The target was thioredoxin-like protein cxxs1 from Nicotiana attenuata.

Target sequence: MEDQEQGTKSRVMKVDSMESWDFYVNQATVQGCPIVAHFTAAWCIPSLAMNPFMEELASMYQNTISFLTIDVDEVK

Starting binder: QELEEIARRAFLFVLKLIEYLLKNLGGTGPIIIVKPSKNEDGEEELEIEFYRRNSGEPLVRLTISDKGYVITTPPDEEVIEIILKEQ

Modelled complex:
Amino acid sequence: MEDQEQGTKSRVMKVDSMESWDFYVNQATVQGCPIVAHFTAAWCIPSLAMNPFMEELASMYQNTISFLTIDVDEVK
Amino acid sequence: QELEEIARRAFLFVLKLIEYLLKNLGGTGPIIIVKPSKNEDGEEELEIEFYRRNSGEPLVRLTISDKGYVITTPPDEEVIEIILKEQ
Repeated sequence: MEDQEQGTKSRVMKVDSMESWDFYVNQATVQGCPIVAHFTAAWCIPSLAMNPFMEELASMYQNTISFLTIDVDEVK
Repeated sequence: QELEEIARRAFLFVLKLIEYLLKNLGGTGPIIIVKPSKNEDGEEELEIEFYRRNSGEPLVRLTISDKGYVITTPPDEEVIEIILKEQ
């Protein structure tokens, strides 16, 4: 059951392709929301260490700022 | 630990920039890119780039490391005012 208004949704949206990137960017544009796009790479420990902080921010700014995560090791 | 605290301070600044742009410039909100980077010594860092929507150049670029955060791009006049208010 994926009811956006009553259920729990991922607060940080995972981007796995250019198509999903375009989708989330357009969604934020329609909503008038700023975007924070967090890119992670396995070779960069600081980028991975920021994951819990990004989740915290996404929770605090729910519906105000759109948070995306892009794992550069997994995208096409 | 130390990096997380520095990142929190850097993001408070970024949030102030977002707030300023939403209040004063109108239009669609900015895009902030947080990405992996390395300095010239090969040390791992984070880089934050702040863009107006539809711009190819960042308003602000900064790096975050265990030594602090540093603004590495000359900001435009409006961003300078925000920076001065934070000082």

Every structure and binding effect here was computed rather than measured.

## Variant 1: L15K+E44L

Binder Leu15 lay against target Tyr61, while binder Glu44 touched target Trp43, Cys44 and Pro46 and hydrogen-bonded to the Ile45 backbone. The prediction for the pair was flat, so the starting design remained the baseline. Lys15 moved to target Leu57, and Leu44 kept the packing without the hydrogen bond, which therefore seemed dispensable.

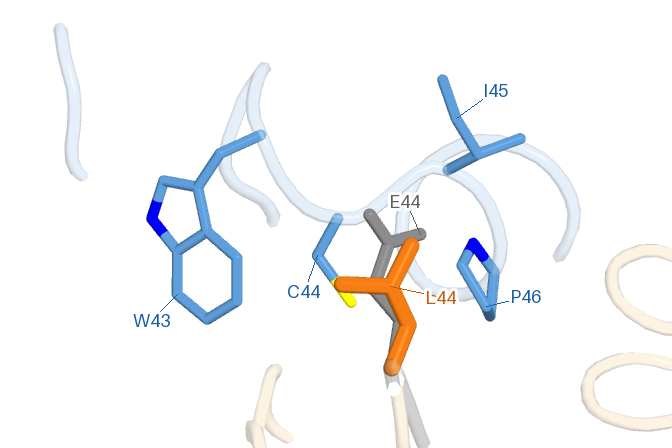
E44L beside target Trp43, Cys44, Ile45 and Pro46, with the old side chain gray, the new one orange and the target blue. Throughout, dashed lines are the polar contacts of just the one model drawn; the text counts only contacts that most of the models share.

## Variant 2: V34H+K38N

Binder Val34 paired its backbone with target Ala37 and Phe39 and packed against His38 and Met54; binder Lys38 rested on target Trp43. Relative to the baseline, the predicted interaction was weaker. His34 hydrogen-bonded to target His38 but left Met54, and Asn38 hardly reached Trp43. The new bond probably did not repay the lost nonpolar contact.

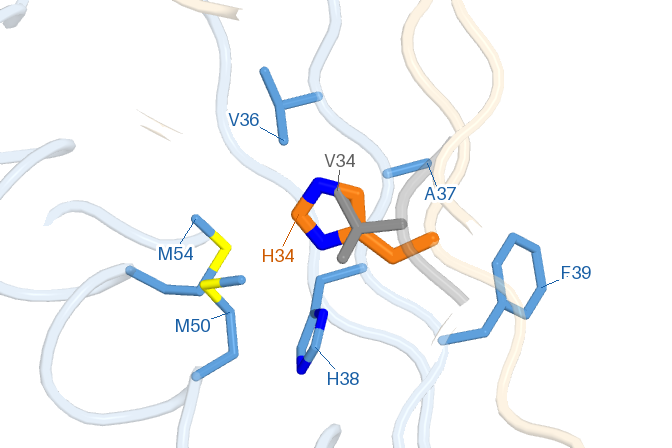
V34H with target Val36, Ala37, His38, Phe39, Met50 and Met54.

## Variant 3: R8F+I18W

Binder Arg8 touched target Phe53 and formed a salt bridge with Glu56, and binder Ile18 met target Pro34. The variant behaved as a compromised binder in the model. Both aromatics kept the packing partners, but the salt bridge disappeared. Since variant 1 had lost that bridge harmlessly, poorly accommodated bulk seemed a likelier cause.

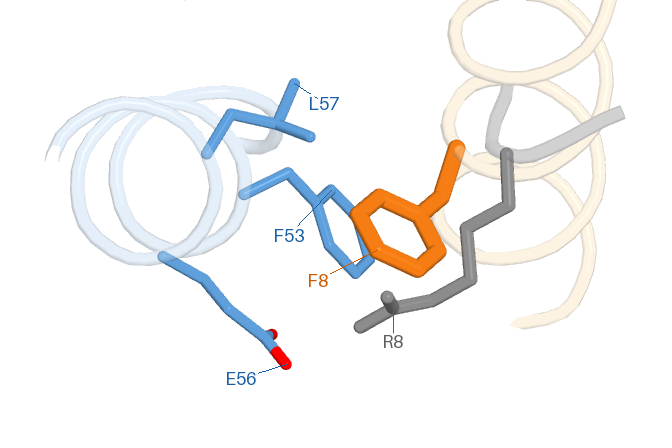
R8F near target Phe53, Glu56 and Leu57.

## Variant 4: F11Y+K35R

Binder Phe11 sat among target Val36, Phe53, Met54 and Leu57, and binder Lys35 lay on target Phe39. The binder ended up with about the same predicted binding. Tyr11 gave up Val36 and Met54 but hydrogen-bonded to target Glu56, perhaps an even trade, while Arg35 stayed on Phe39.

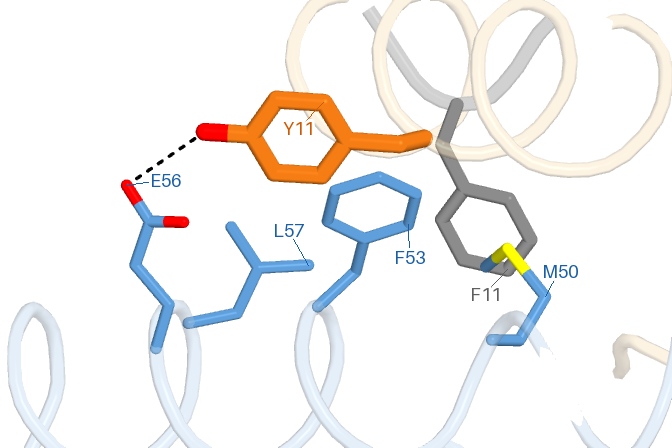
F11Y with target Met50, Phe53, Glu56 and Leu57, the old binder laid onto the new pose.

## Variant 5: R8Y+L46F

Binder Arg8, with its contacts to target Phe53 and Glu56, changed along with binder Leu46, which nestled against target Pro46, Ser47 and Met50. The pair was predicted to be severely detrimental. Tyr8 kept only Phe53, and Phe46 gained no partners. Rigid rings may have fitted badly, though the contacts did not explain so large a drop.

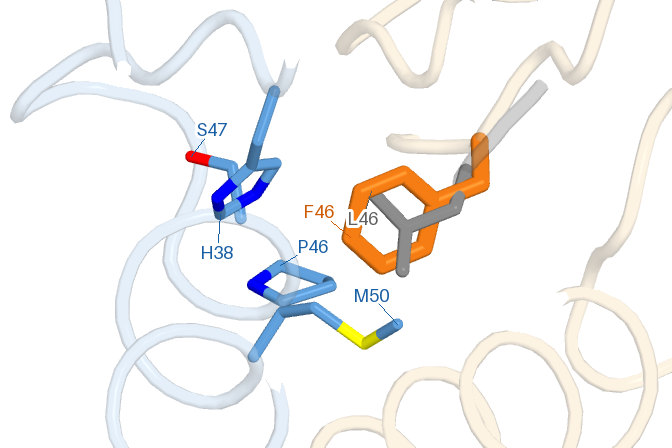
L46F against target His38, Pro46, Ser47 and Met50.

## Variant 6: L3M+I32F

Binder Leu3 touched target Pro46. Binder Ile32 made backbone hydrogen bonds to target Ile35 and Ala37 and packed against Val36. The baseline came out as the better predicted binder. Met3 added target Ile45 and Phe32 kept its partners, but binder Phe11 lost target Val36, possibly displaced by the larger ring.

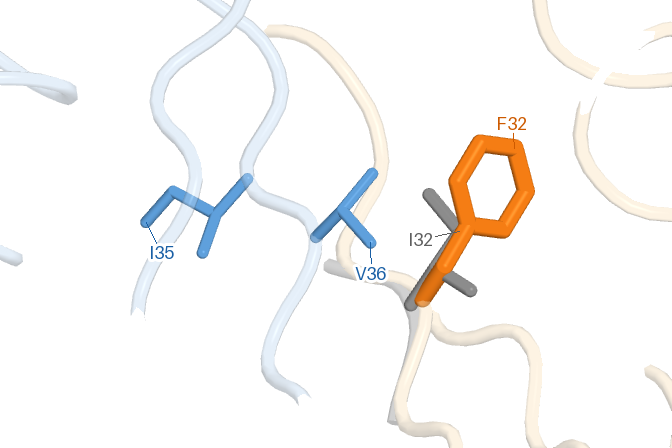
I32F beside target Ile35 and Val36.

## Variant 7: L3H+G29L

Binder Leu3 rested on target Pro46, and the binder's loop residue Gly29 only grazed target Pro34. Predicted binding went up, and this variant became the baseline. His3 touched target Ile45 and Pro46, while Leu29 reached target Thr29, Gly32 and Cys33. Giving the loop a nonpolar side chain plausibly helped, although neither substitution was tested alone.

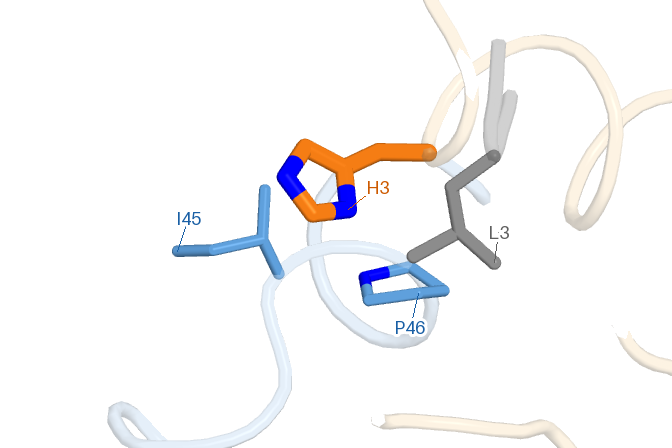
L3H with target Ile45 and Pro46, the old binder laid onto the new pose.

## Variant 8: V34T+P36H

Binder Val34 packed against target His38, and binder Pro36 fitted among target Phe39, Ala41, Trp43 and Cys44. Against the new baseline, the computed interaction was far weaker. Thr34 traded packing for hydrogen bonds, and His36 swung toward target Pro46 and Ser47, keeping only Cys44 of its old partners. This stretch apparently preferred compact, nonpolar side chains.

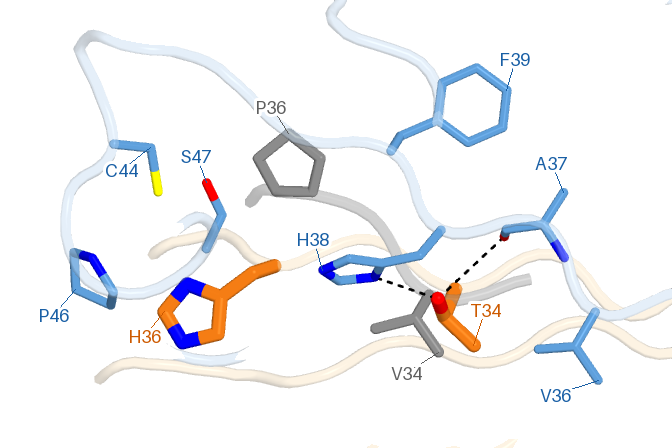
P36H+V34T with target Val36, Ala37, His38, Phe39, Cys44, Pro46 and Ser47.

## Variant 9: A10Y+L22F

Binder Ala10 touched target Met50, and binder Leu22 touched target Tyr61 and Thr64. The variant was modelled as a badly compromised binder. Tyr10 added target Met54, and Phe22 exchanged Tyr61 for Pro34 and Ile65. Other contacts along the binder's helix vanished, suggesting that the rings had nudged it out of place.

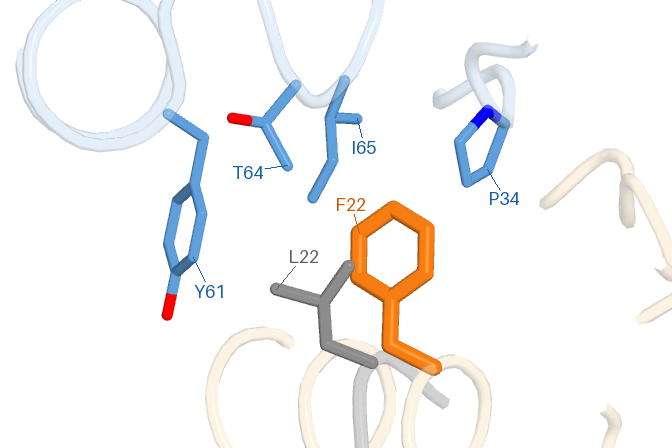
L22F among target Pro34, Tyr61, Thr64 and Ile65.

## Variant 10: A7G+R53N

Binder Ala7 lay against target Ala49, Met50 and Phe53, and binder Arg53 hydrogen-bonded to target Thr29. Predicted binding stayed about where it was. Gly7 scarcely met the target and Asn53 made no lasting contact, so neither original side chain appeared essential.

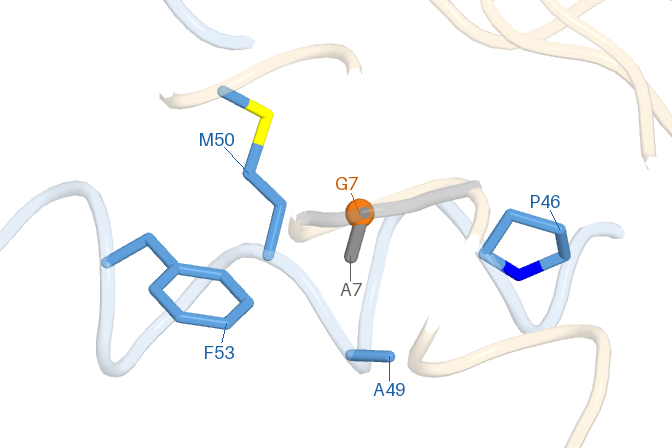
A7G facing target Pro46, Ala49, Met50 and Phe53.

## Variant 11: L15F+I33Y

Binder Leu15 contacted target Leu57 and Tyr61, and binder Ile33 contacted target Phe39. Together the substitutions were predicted to be neutral. Phe15 added target Met60, and Tyr33 added target Trp21 and Ala37. There seemed to be room for rings here, but no reward.

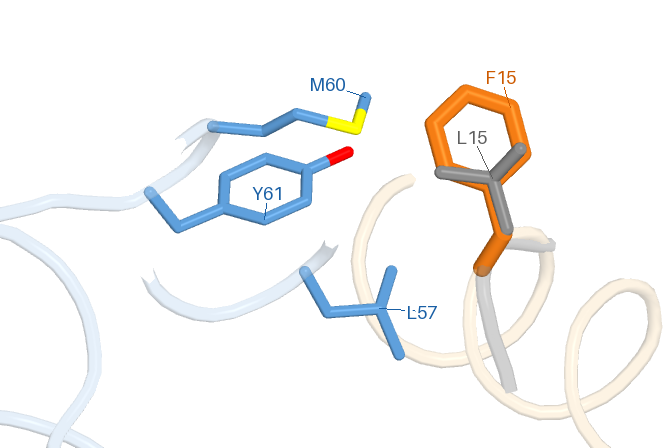
L15F with target Leu57, Met60 and Tyr61.

## Variant 12: E19D+I33V

Binder Glu19 just brushed target Tyr61, and binder Ile33 packed against target Phe39. The variant matched the baseline in predicted binding. The shorter side chains kept the same contacts, suggesting again that size mattered little at binder position 33.

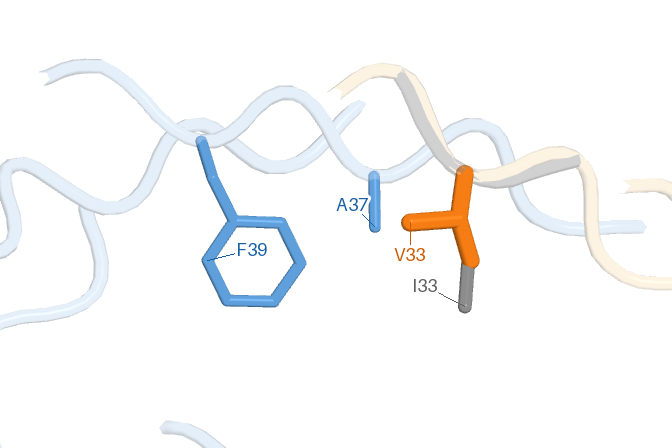
I33V beside target Ala37 and Phe39.

## Variant 13: A10F+L29Y

Binder Ala10 met target Met50, and binder Leu29 covered target Thr29, Gly32 and Cys33. Computed binding went down. Phe10 found no new partner, and Tyr29 slid from Thr29 to Pro34, which binder Leu21 no longer touched. As in variant 9, a ring at binder position 10 may have been too large, though Tyr29 could also have been responsible.

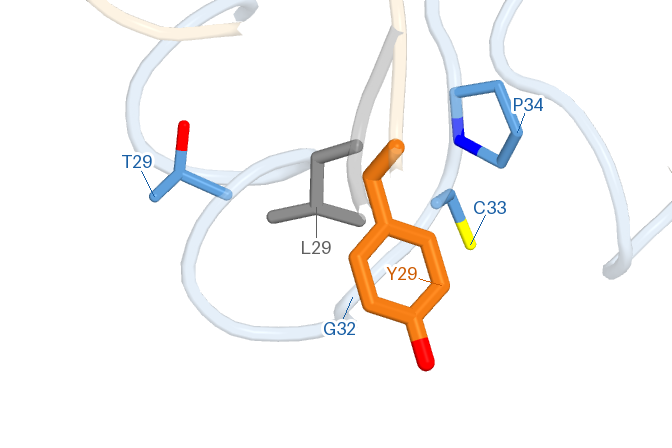
L29Y against target Thr29, Gly32, Cys33 and Pro34.

## Variant 14: F11K+L12M

Binder Phe11 packed against target Met50, Phe53 and Leu57, while binder Leu12 had no stable contact. The predicted interaction was stronger, and this variant became the baseline. Lys11 kept Met50 and Phe53, presumably through its hydrocarbon stem, and Met12 stayed off the target. Binder Val14 and Leu15 now reached target Phe53, while Ala7 lost its contacts. A flexible side chain may have let the helix reseat, but an indirect effect of Met12 remained possible.

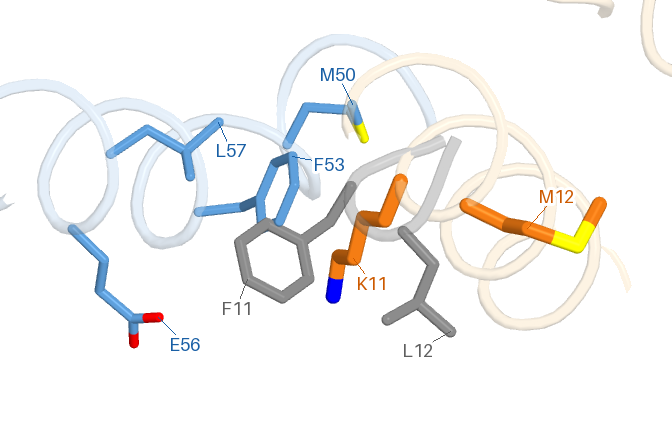
F11K+L12M with target Met50, Phe53, Glu56 and Leu57.

## Variant 15: V14I+L21E

Binder Val14 touched target Phe53, and binder Leu21 touched target Pro34. The variant behaved as a poorer binder in the prediction. Ile14 turned to target Val36, binder Leu15 lost Phe53, and charged Glu21 made little contact with the nonpolar Pro34. Either the altered helix packing or the lost leucine could have accounted for it.

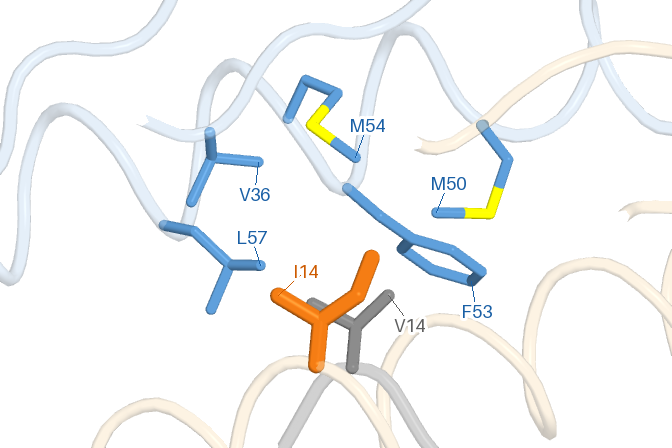
V14I among target Val36, Met50, Phe53, Met54 and Leu57.

## Variant 16: P36Q+S37D

Binder Pro36 sat among target Phe39, Ala41, Trp43 and Cys44, and binder Ser37 skimmed the last two. The binder was predicted to end up binding worse. Gln36 kept those partners and added target Val72, but Asp37 made no lasting contact and binder Glu44 lost its hydrogen bond. As in variant 8, a polar, flexible residue may have been a poor substitute for proline.

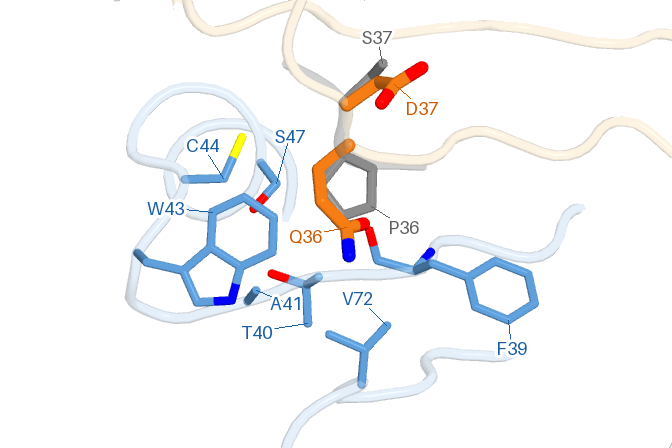
P36Q+S37D with target Phe39, Thr40, Ala41, Trp43, Cys44, Ser47 and Val72.

## Variant 17: P30R+V34L

Binder Pro30 touched target Pro34, and binder Val34 touched target His38 and Met54; both also made backbone hydrogen bonds to the target's strand. The predicted effect was neutral. Those bonds survived, Arg30 left Pro34, and Leu34 swapped target Met54 for Met50. Unlike histidine and threonine, leucine kept position 34 nonpolar, which probably explained the tolerance.

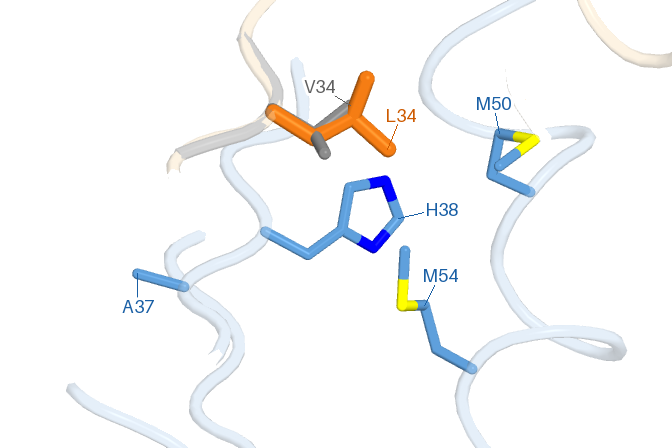
V34L beside target Ala37, His38, Met50 and Met54.

## What the target wanted

The best design was variant 14, carrying L3H+F11K+L12M+G29L. It was predicted to bind better than the start, with a confidently modelled interface.

Final binder: QEHEEIARRAKMFVLKLIEYLLKNLGGTLPIIIVKPSKNEDGEEELEIEFYRRNSGEPLVRLTISDKGYVITTPPDEEVIEIILKEQ

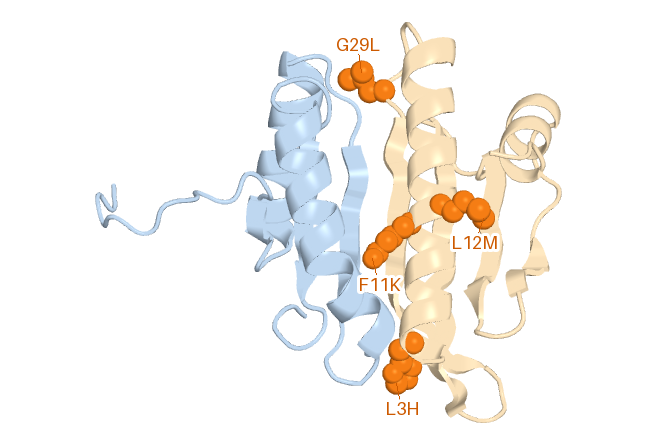
The final complex, target pale blue and binder pale orange, with side chains that differ from the start as orange spheres.

The predictions favored a binder strand whose positions 30, 32 and 34 paired by backbone with target Ile35, Ala37 and Phe39. They favored valine or leucine at binder position 34, proline at 36 beside target Trp43, leucine at 46 against target Pro46, and leucine at 29 over target Thr29 and Gly32.

Along the binder's helix, the favored arrangement placed His3 on target Ile45 and Pro46, a small Ala10 on target Met50, a flexible Lys11 with Val14 and Leu15 on target Phe53, and aliphatic residues at 18, 21 and 22 near target Pro34, Tyr61 and Ile65. Binder positions 15 and 33 tolerated varied side chains.

The predictions argued against polar replacements at binder positions 21, 34 and 36, and against aromatic rings at 8, 10, 18, 22, 29, 32 and 46, though each was tested only alongside another substitution. Close nonpolar fit seemed to count for more than added bulk or side-chain hydrogen bonds.